# What does this SAP domain surface ask of a small helical binder?

The target is a SAP domain-containing protein from Dothideomycetes; SAP domains are best known for binding DNA. The site poses a mixed problem. One face of a target helix offers a few aliphatic side chains set among amides, a hydroxyl and a positive charge, and the loop beside it adds an acid and more polar groups. A binder has to cover the greasy spots without stranding the polar ones.

The structures here are computer models, and whether a replacement raises, lowers or preserves binding is likewise a computed call, not a measurement.

Target sequence: MAPTPSTTPSKTTNTTPKVPASSAASPGKEEIKDRLNRQENRTKAVNTNNIARVTNSQLTSADEKLQPLYSLKTNRPLDNFPPTAKNISRLSDIQLDAMLSGLEADRTGSKEQKVERLRMHLGLKPNPP

Starting binder, the first parent: QLGFESEEAFFYYEQLREIREQLKARGRPLSPSEVADAFLRAPFDNPDAAKYAKEAKKYLEAQ

The two are predicted to dock like this:
Amino acid sequence: MAPTPSTTPSKTTNTTPKVPASSAASPGKEEIKDRLNRQENRTKAVNTNNIARVTNSQLTSADEKLQPLYSLKTNRPLDNFPPTAKNISRLSDIQLDAMLSGLEADRTGSKEQKVERLRMHLGLKPNPP
Amino acid sequence: QLGFESEEAFFYYEQLREIREQLKARGRPLSPSEVADAFLRAPFDNPDAAKYAKEAKKYLEAQ
């Protein structure tokens, strides 16, 4: 496992900021501002998703409305977010890939593996066998 | 701000408070201890969160 996050590899974490420590090359003032803005947006989305994950972890029925997750790339709610846990299995492979991409999570593996990754990000327990 | 040791502790306090409010609105009120435990049991390991969540829990208890 080349990356070694402090958590599961399918989960978005605060392991590294994307912004370099210095601007010794020649990025302009606008490029530095854009990098800082993207880092701020990412941090906000991580915090929002931490809240949602813990809230969702306390739900007891697959029919309860999920707190939505936000894209780490845009700090906006994920498109086509499933309203309940019951709806997760109905996501297409394309929709799963887009959601995992917005969470900066691994998109490899079977559809079932992607669903379990998404459930982990949502704070849901693994599907029982 | 309630004299938090750091910005991180304040951020975790706000997160725990918001989680409590969301769950209270759903008919699931949690104590500060319960919400902190739920946060720390989330499906990813976050060792820095444990330190700050403990401080944030104290402030939730003091209200």
């Amino acid at each position: 496992m080349a990356p070694t996050p402090s958590t599961t590899p399918s989960k978005t974490t605060n392991t590294t900021p994307k912004v370099p420590a210095s601007s010794a090359a020649s990025p302009g003032k606008e490029e530095i501002k854009d990098r800082l803005n993207r880092q701020e947006n990412r941090t906000k989305a991580v915090n929002t998703n931490n809240i949602a994950r813990v809230t969702n972890s306390q739900l007891t029925s697959a029919d309860e409305k999920l707190q939505p997750l936000y894209s780490l790339k845009t700090n906006r709610p994920l498109d086509n977010f499933p309203p309940t846990a019951k709806n997760i299995s109905r996501l297409s492979d394309i929709q799963l890939d887009a959601m995992l991409s917005g969470l900066e999570a691994d998109r490899t593996g079977s559809k079932e593996q992607k669903v379990e990754r998404l459930r982990m990000h949502l704070g849901l327990k693994p599907n029982p066998p | 701000q309630l004299g938090f040791e750091s910005e991180e502790a304040f951020f975790y306090y706000e997160q725990l408070r918001e989680i409590r409010e969301q769950l209270k609105a759903r008919g699931r009120p949690l104590s500060p201890s319960e919400v902190a435990d739920a946060f720390l049991r989330a499906p990813f390991d976050n060792p820095d969160a444990a330190k700050y969540a403990k401080e944030a829990k104290k402030y939730l208890e003091a209200q």

The binder's first helix lies along target Asn47, Ile51, Val54, Thr55 and Gln58. Its Arg26 and Arg28 reach the loop from Leu59 to Gln67, while its second helix and the loop after it cover target Val54 and Arg53. Each round is compared with the parent, the best design so far.

## 1. Positions 18 and 39

The replacements are p.Glu18Arg and p.Phe39Glu. In the parent, binder Glu18 on helix 1 packs against target Ile51, and binder Phe39 on helix 2 packs against target Val54.

Status of the pair: predicted affinity strongly diminished versus the parent, which stays. The model gives no trustworthy placement, so the new contacts can't be read. A likely factor is the charge that Glu39 brings to aliphatic Val54.

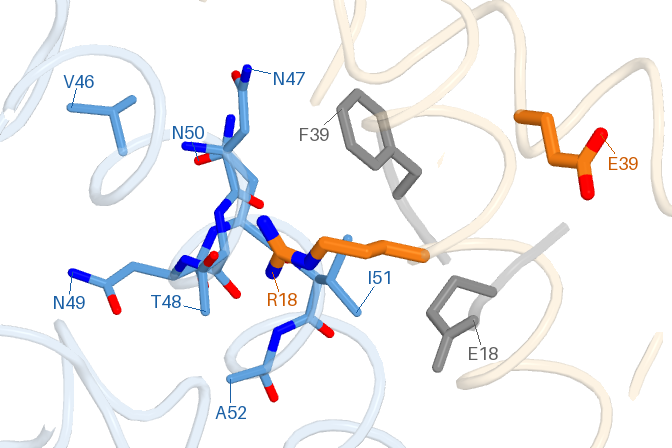
Close-up of p.Phe39Glu and p.Glu18Arg, with old side chains gray, new ones orange and target residues, including Ile51 and Asn50, blue. The close-ups each come from a single predicted structure, whose polar contacts are dashed; the description keeps to bonds found in a majority of the models.

## 2. Positions 28 and 45

Here p.Arg28Trp joins p.Asp45Lys. Binder Arg28, in the loop between the helices, forms a salt bridge with target Glu64 and hydrogen bonds to Thr60 and the backbone of Gln58. Binder Asp45 only grazes target Ser6 and Lys11.

With both in place, the target is predicted to be engaged far worse than by the parent, which is kept. No pose is reliable enough to describe. Trp28 has no charge to offer Glu64, which probably matters.

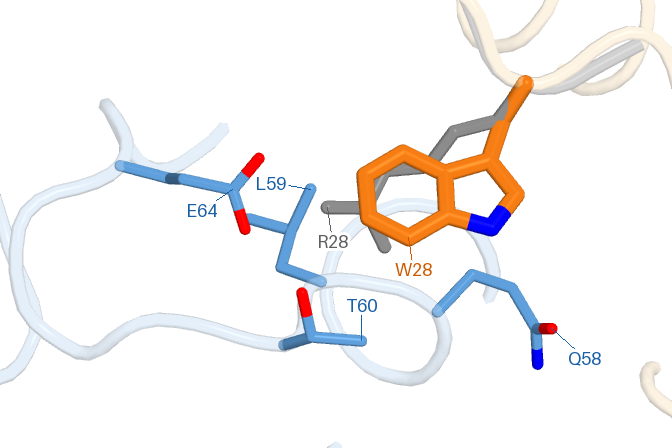
Close-up of p.Arg28Trp with target Gln58, Leu59, Thr60 and Glu64.

## 3. Positions 38 and 39

The replacements are p.Ala38Tyr and p.Phe39Leu, neighbors on helix 2. Binder Ala38 packs on target Gln58, and Phe39 on target Val54.

The predicted binding outcome for the pair, with the parent as the point of comparison, is a heavy loss, so the parent stands. The variant's pose is too uncertain to interpret. Tyr38 is much bulkier than alanine and may not fit, though the contacts can't confirm it.

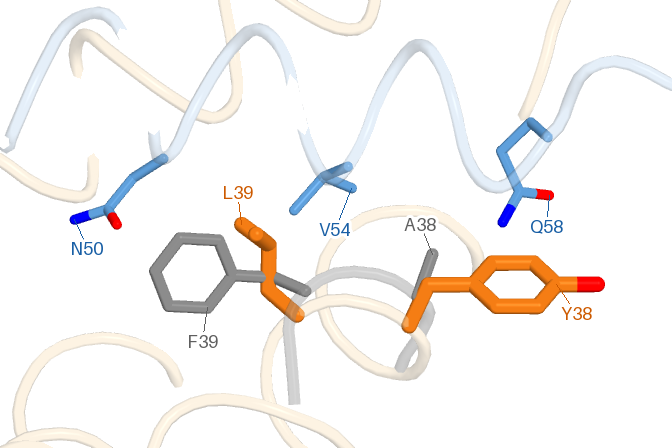
Close-up of p.Ala38Tyr and p.Phe39Leu with target Asn50, Val54 and Gln58.

## 4. Positions 18 and 19

This round pairs p.Glu18Met with p.Ile19Lys. Binder Glu18 packs on target Ile51; its neighbor Ile19 packs on both Ile51 and Val54.

It is binding to the target that is assessed, and this variant is predicted to bind much less strongly than the parent, which remains. Again there is no dependable pose. Lys19 would put a positive charge against two aliphatic side chains, a plausible cause.

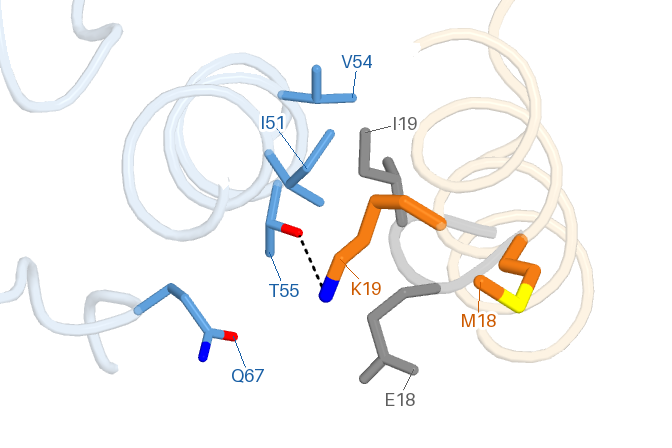
Close-up of p.Ile19Lys and p.Glu18Met with target Ile51, Val54, Thr55 and Gln67.

## 5. Positions 18 and 26

Now p.Glu18Gln comes with p.Arg26Gly. Binder Glu18 packs on target Ile51. Binder Arg26, near the end of helix 1, packs on target Leu59 and hydrogen-bonds to Gln67 and the backbone of Lys65.

Annotation for the binder: the pair is expected to make it bind the target much worse, and the parent is unchanged. The pose shifts, Gln18 is left with a marginal touch on Ile51, and Gly26 holds nothing steadily. Binder Gln22 also loses target Gln67. Glycine has no side chain to replace what arginine did.

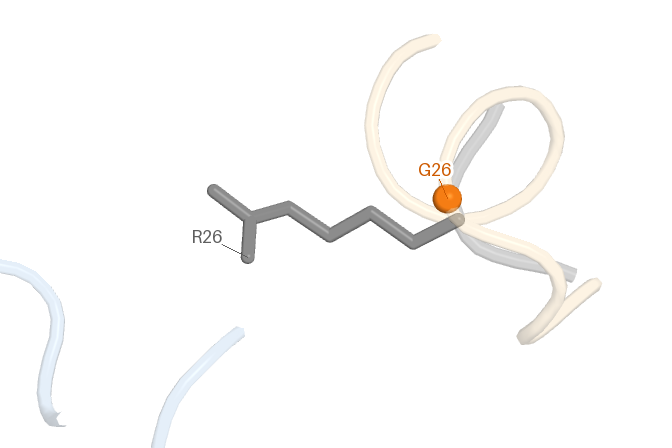
Close-up of p.Arg26Gly, with no target residue close enough to be drawn.

## 6. Positions 18 and 26 again

The replacements are p.Glu18Val and p.Arg26Asp, at the same two sites with the same parental contacts: Glu18 on target Ile51, Arg26 on target Leu59, Lys65 and Gln67.

Status of the pair: modelled affinity diminished versus the parent, which stays. Val18 keeps Ile51, but Asp26 merely brushes target Thr55. The pose moves, binder Gln15 loses Ile51 and binder Gln22 loses Gln67. Aspartate is shorter than arginine and opposite in charge, so it probably can't stand in for it.

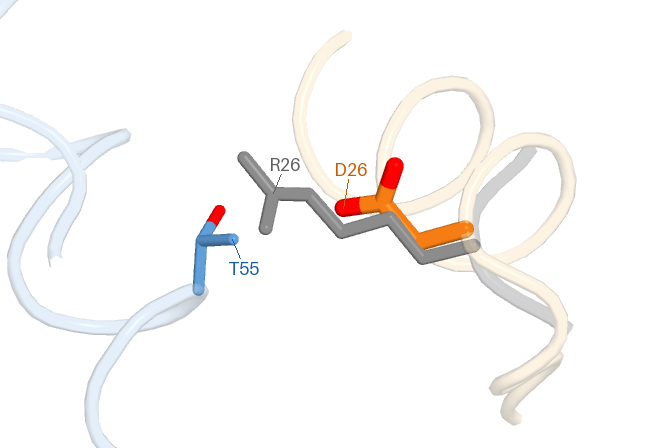
Close-up of p.Arg26Asp with target Thr55.

## 7. Positions 22 and 39

Here p.Gln22Arg meets p.Phe39Ile. Binder Gln22, on helix 1, hydrogen-bonds to target Thr55 and Gln67 and packs on the latter. Phe39 packs on target Val54.

With these in place, the target is predicted to be engaged worse than by the parent, which is kept. Ile39 still covers Val54. Arg22 keeps its bond to Gln67 and packs on Ile51, but gives up Thr55, and in the shifted pose binder Arg26 loses its bond to Gln67. Two arginines near one glutamine may be a poor use of both.

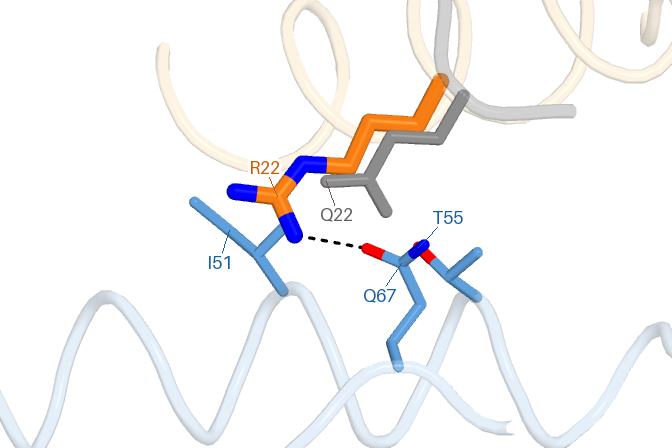
Close-up of p.Gln22Arg with target Ile51, Thr55 and Gln67.

## 8. Positions 23 and 30

This round brings p.Leu23Pro and p.Leu30Phe. Binder Leu23, on helix 1, packs on target Thr55 and Gln58; Leu30, in the following loop, also packs on Gln58.

The computed binding outcome, with the parent as the point of comparison, is a large loss, and the parent stays. No convincing pose emerges. Proline fits badly inside a helix, so Pro23 may disturb the binder itself.

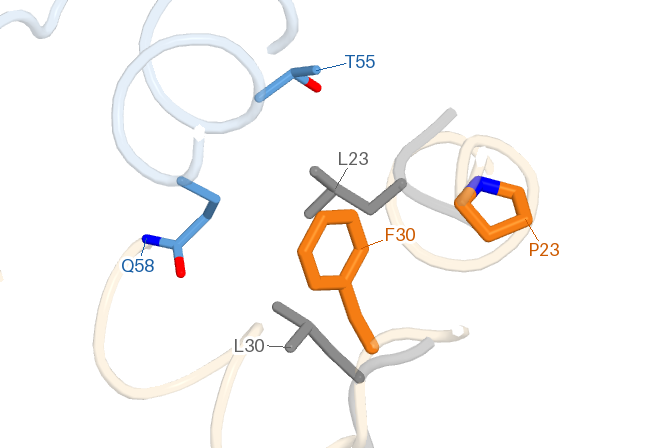
Close-up of p.Leu30Phe and p.Leu23Pro with target Thr55 and Gln58.

## 9. Positions 39 and 42

The replacements are p.Phe39Tyr and p.Ala42Asn. Phe39 packs on target Val54; binder Ala42, in the loop after helix 2, packs on target Arg53.

It is binding to the target that is assessed, and this variant is predicted to bind more strongly than the parent. Both replacements carry forward in a new parent. Tyr39 keeps Val54, Asn42 hydrogen-bonds to target Ser57, and binder Phe44 gains Met120, while Gln15 and Gln22 lose their bonds to target Asn47 and Gln67. A polar side chain at 42 plausibly suits this polar spot, though the pair isn't separated.

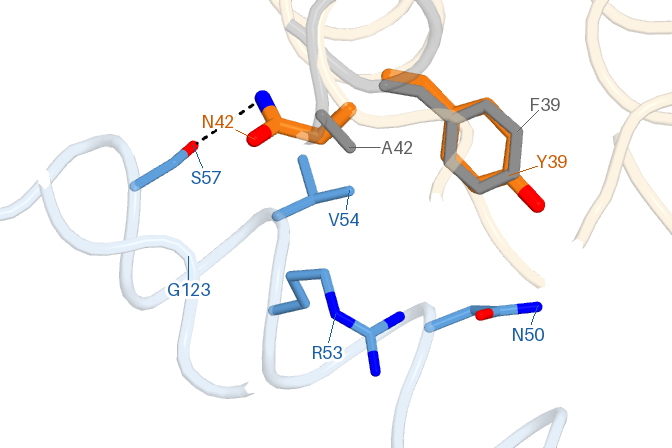
Close-up of p.Ala42Asn and p.Phe39Tyr with target Asn50, Arg53, Val54, Ser57 and Gly123.

## 10. Positions 15 and 39

On the new parent come p.Gln15Pro and p.Tyr39Phe. Binder Gln15, on helix 1, packs on target Ile51; Tyr39 packs on Val54.

Annotation for the binder: the pair is predicted to make it bind the target far worse, so the parent holds. Pro15 still meets Ile51, and Phe39 touches both Asn50 and Val54 in a shifted pose. These contacts don't explain the drop; proline's poor fit within a helix might.

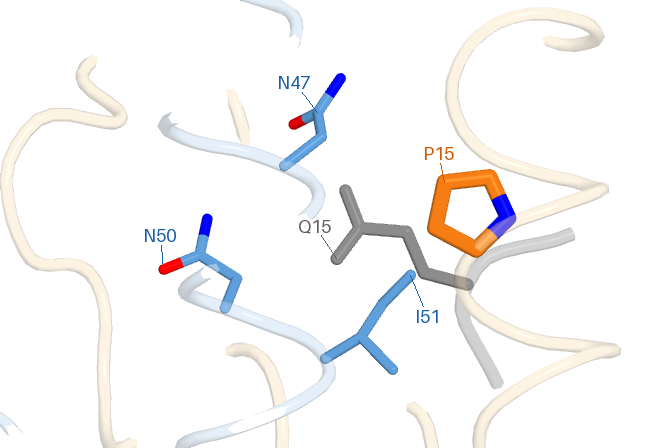
Close-up of p.Gln15Pro with target Asn47, Asn50 and Ile51.

## 11. Positions 18 and 23

Here p.Glu18Phe joins p.Leu23Ser. Binder Glu18 packs on target Ile51, and Leu23 on target Thr55 and Gln58.

Status of the pair: predicted affinity sharply diminished versus the parent, which stays. The pose can't be trusted, so any contacts are guesswork. Ser23 is smaller and more polar than leucine and would cover less, one possible contributor.

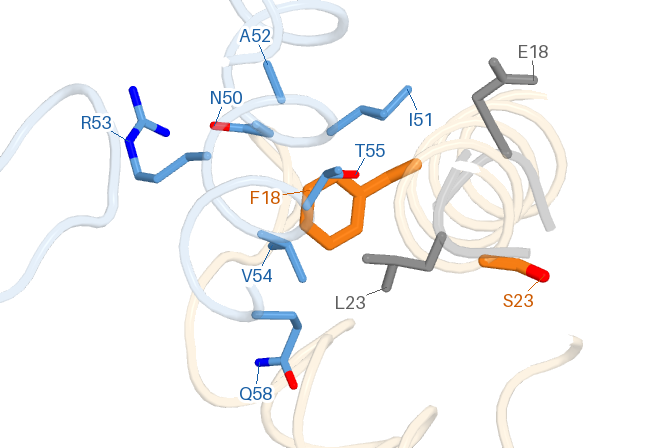
Close-up of p.Leu23Ser and p.Glu18Phe with target residues including Ile51, Thr55 and Gln58.

## 12. Positions 11 and 23

The replacements are p.Phe11Tyr and p.Leu23Gln. Binder Phe11, early on helix 1, packs on target Asn47; Leu23 packs on Thr55 and Gln58.

With both in place, the target is predicted to be engaged about as well as by the parent, which is retained unchanged. Tyr11 covers Asn47 and Ile51, and binder Glu8 and Tyr12 pick up Asn47. Against that, Gln23 only skims Gln58, Glu18 and Ile19 lose Ile51, and Gln22 loses its bond to Thr55. Gains and losses seem to offset.

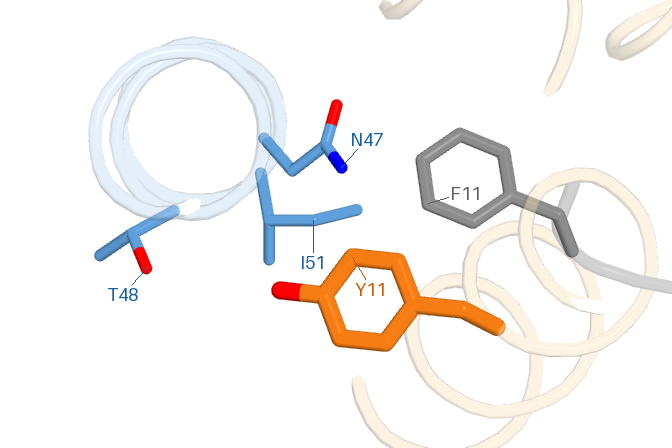
Close-up of p.Phe11Tyr with target Asn47, Thr48 and Ile51.

## 13. Positions 15 and 41

This round pairs p.Gln15Pro with p.Arg41Glu. Gln15 packs on target Ile51; binder Arg41, on helix 2, has only a glancing contact with target Gln58.

The predicted binding outcome, with the parent as the point of comparison, is a loss, and the parent stays. Pro15 keeps Ile51 and Glu41 has no lasting contact. The backbone of binder Asn42 gains a hydrogen bond to Arg53, but Phe11 loses Asn47. Proline's strain on the helix is again a reasonable suspect.

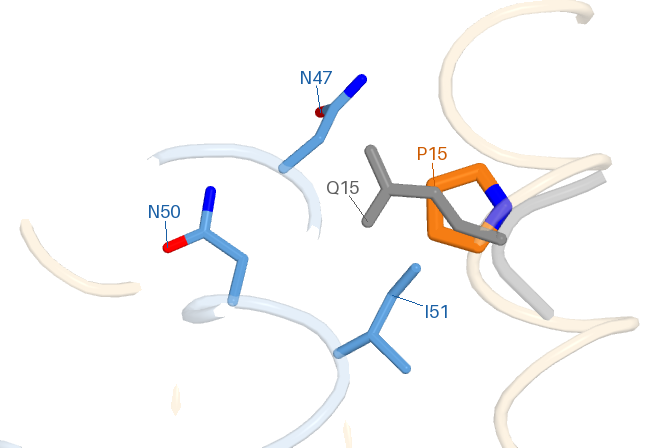
Close-up of p.Gln15Pro with target Asn47, Asn50 and Ile51.

## 14. Positions 11 and 45

Now p.Phe11Thr comes with p.Asp45Gly. Phe11 packs on target Asn47, while Asp45, in the loop after helix 2, has no steady partner.

It is binding to the target that is assessed, and this variant is predicted to bind much more strongly than the parent. Both replacements carry forward. Thr11 and Gly45 make only faint contacts, with Asn47 and Asn50; binder Tyr39 loses Val54, but Gln15 regains its hydrogen bond to Asn47. The smaller Thr11 may leave room for that bond, yet the contacts alone hardly account for so large a gain.

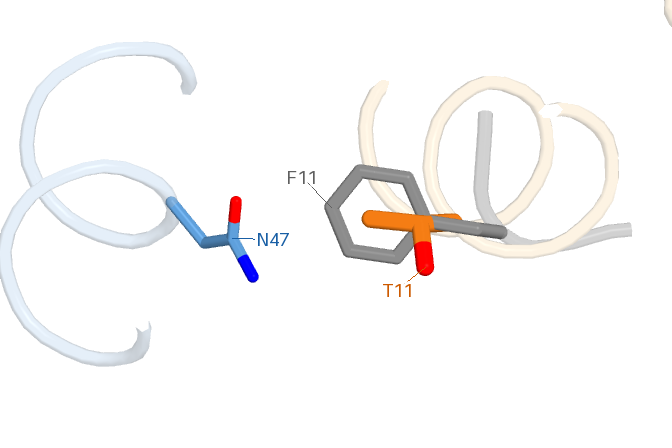
Close-up of p.Phe11Thr with target Asn47.

## 15. Positions 15 and 42

The replacements are p.Gln15Val and p.Asn42Trp. Gln15 hydrogen-bonds to target Asn47 and packs on Ile51. Asn42 hydrogen-bonds to target Asn50 and Arg53 and packs on Val54.

Annotation for the binder: the pair is expected to make it bind the target far worse, so the parent remains. Val15 keeps only Ile51; Trp42 packs on Arg53, Ser57 and Gly123. Binder Arg26 trades Leu59 for Thr55. Both sites lose their hydrogen bonds, which probably outweighs the added bulk.

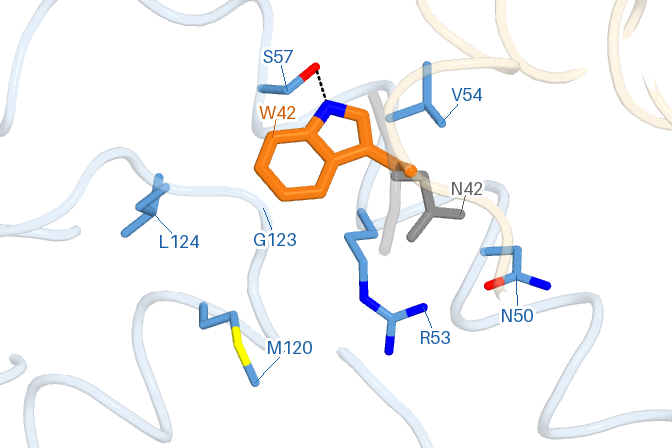
Close-up of p.Asn42Trp with target residues including Asn50, Arg53, Val54 and Ser57.

## 16. Positions 28 and 44

Here p.Arg28Tyr meets p.Phe44Ala. Arg28 hydrogen-bonds to target Thr60 and forms a salt bridge with Glu64. Binder Phe44 packs on target Arg53, Met120 and His121.

Status of the pair: predicted affinity diminished versus the parent, which stays. Tyr28 does bond with Thr60 and Glu64 and packs on Leu59, and Tyr39 gains Asn50 and Val54. But Ala44 retains only Arg53, Gln22 stops packing on Gln67, and Asn42 loses Val54. The missing salt bridge and the smaller side chain at 44 are both plausible causes.

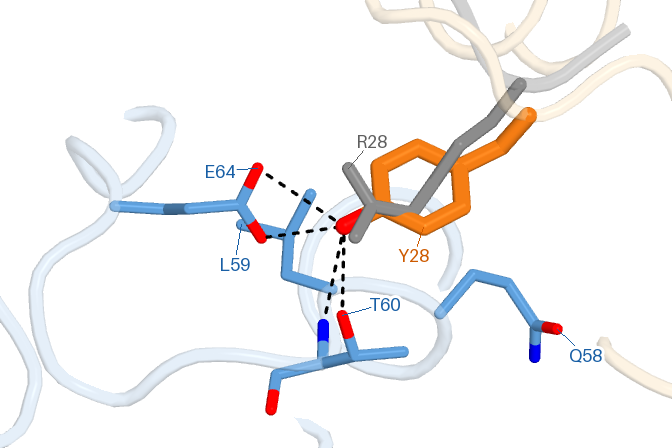
Close-up of p.Arg28Tyr with target Gln58, Leu59, Thr60 and Glu64.

## 17. Positions 23 and 28

This round brings p.Leu23Lys and p.Arg28Ile. Leu23 packs on target Thr55 and Gln58; Arg28 holds Thr60 and Glu64.

With both in place, the target is predicted to be engaged far worse than by the parent, which is kept. Lys23 packs on Thr55 and hydrogen-bonds to its backbone but drops Gln58. Ile28 finds no lasting partner, and Tyr39 regains Val54. An uncharged Ile28 cannot answer Glu64, a likely part of the loss.

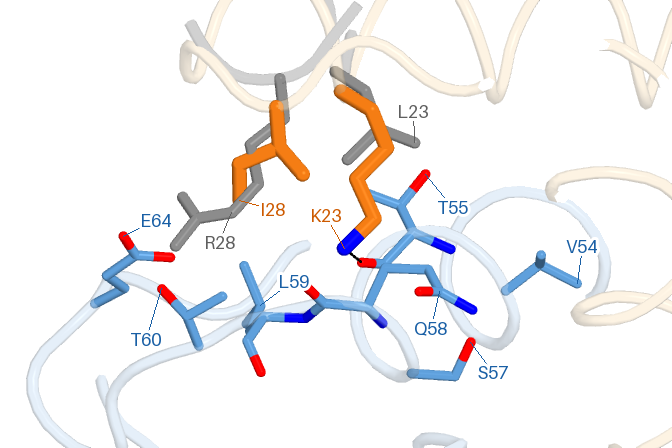
Close-up of p.Leu23Lys and p.Arg28Ile with target residues including Thr55, Gln58, Thr60 and Glu64.

## 18. Positions 15 and 30

The replacements are p.Gln15Met and p.Leu30Met. Gln15 hydrogen-bonds to target Asn47 and packs on Ile51; Leu30 packs on Gln58.

The modelled binding outcome, with the parent as the point of comparison, is a loss, and the parent stays. Met15 packs on Asn47 and Ile51, Met30 keeps Gln58, and Tyr39 gains Val54. What disappears is the hydrogen bond to Asn47, which methionine's side chain is poorly suited to replace.

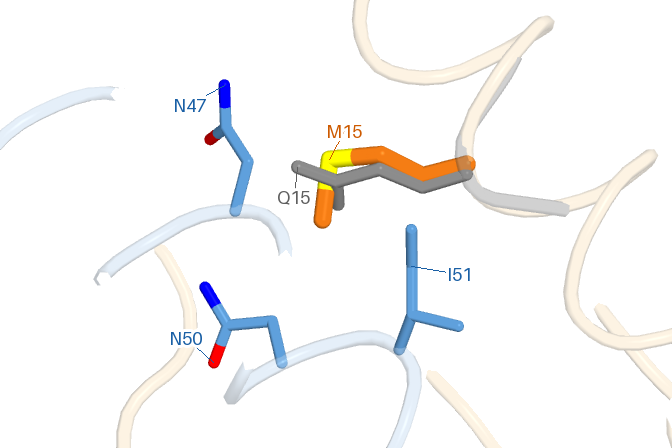
Close-up of p.Gln15Met with target Asn47, Asn50 and Ile51.

## The design that comes out on top

The best design overall is the parent set in round 14. It carries p.Phe11Thr, p.Phe39Tyr, p.Ala42Asn and p.Asp45Gly, and is predicted to bind far better than the starting binder.

Final binder: QLGFESEEAFTYYEQLREIREQLKARGRPLSPSEVADAYLRNPFGNPDAAKYAKEAKKYLEAQ

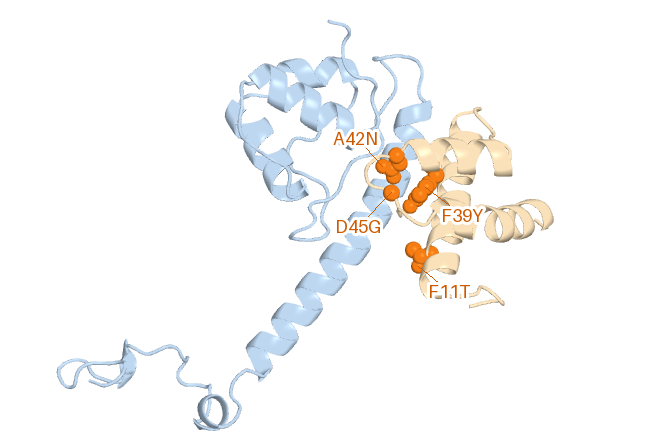
The whole final complex, with target pale blue, binder pale orange and the side chains that differ from the start as orange spheres.

## What this target wants from a binder

Replacements always came in pairs, so these are leanings, not proofs. The predictions favor a first helix that mixes greasy and polar side chains. Ile19 covers target Ile51 and Val54, and Leu23 covers Thr55 and Gln58, although glutamine at 23 was tolerated alongside Tyr11. Gln15 should keep both Ile51 and its bond to Asn47: proline, valine and methionine there all sat in weaker variants. Glu18 is best left alone, for reasons the contacts don't settle. Gln22 suits Thr55 and Gln67.

At the loop, long positive side chains look best: Arg26 for Leu59, Lys65 and Gln67, and Arg28 for Thr60 and Glu64. Aromatic or aliphatic stand-ins at 28 all came with losses.

Around the second helix, the predictions favor Tyr39, a polar Asn42 near Asn50 and Arg53, and a bulky Phe44 against Arg53, Met120 and His121. At position 11, small Thr appears in the best design, though Gly45 arrived with it.

Avoid proline within helix 1, charge facing Ile51 and Val54, and bulk that costs a hydrogen bond.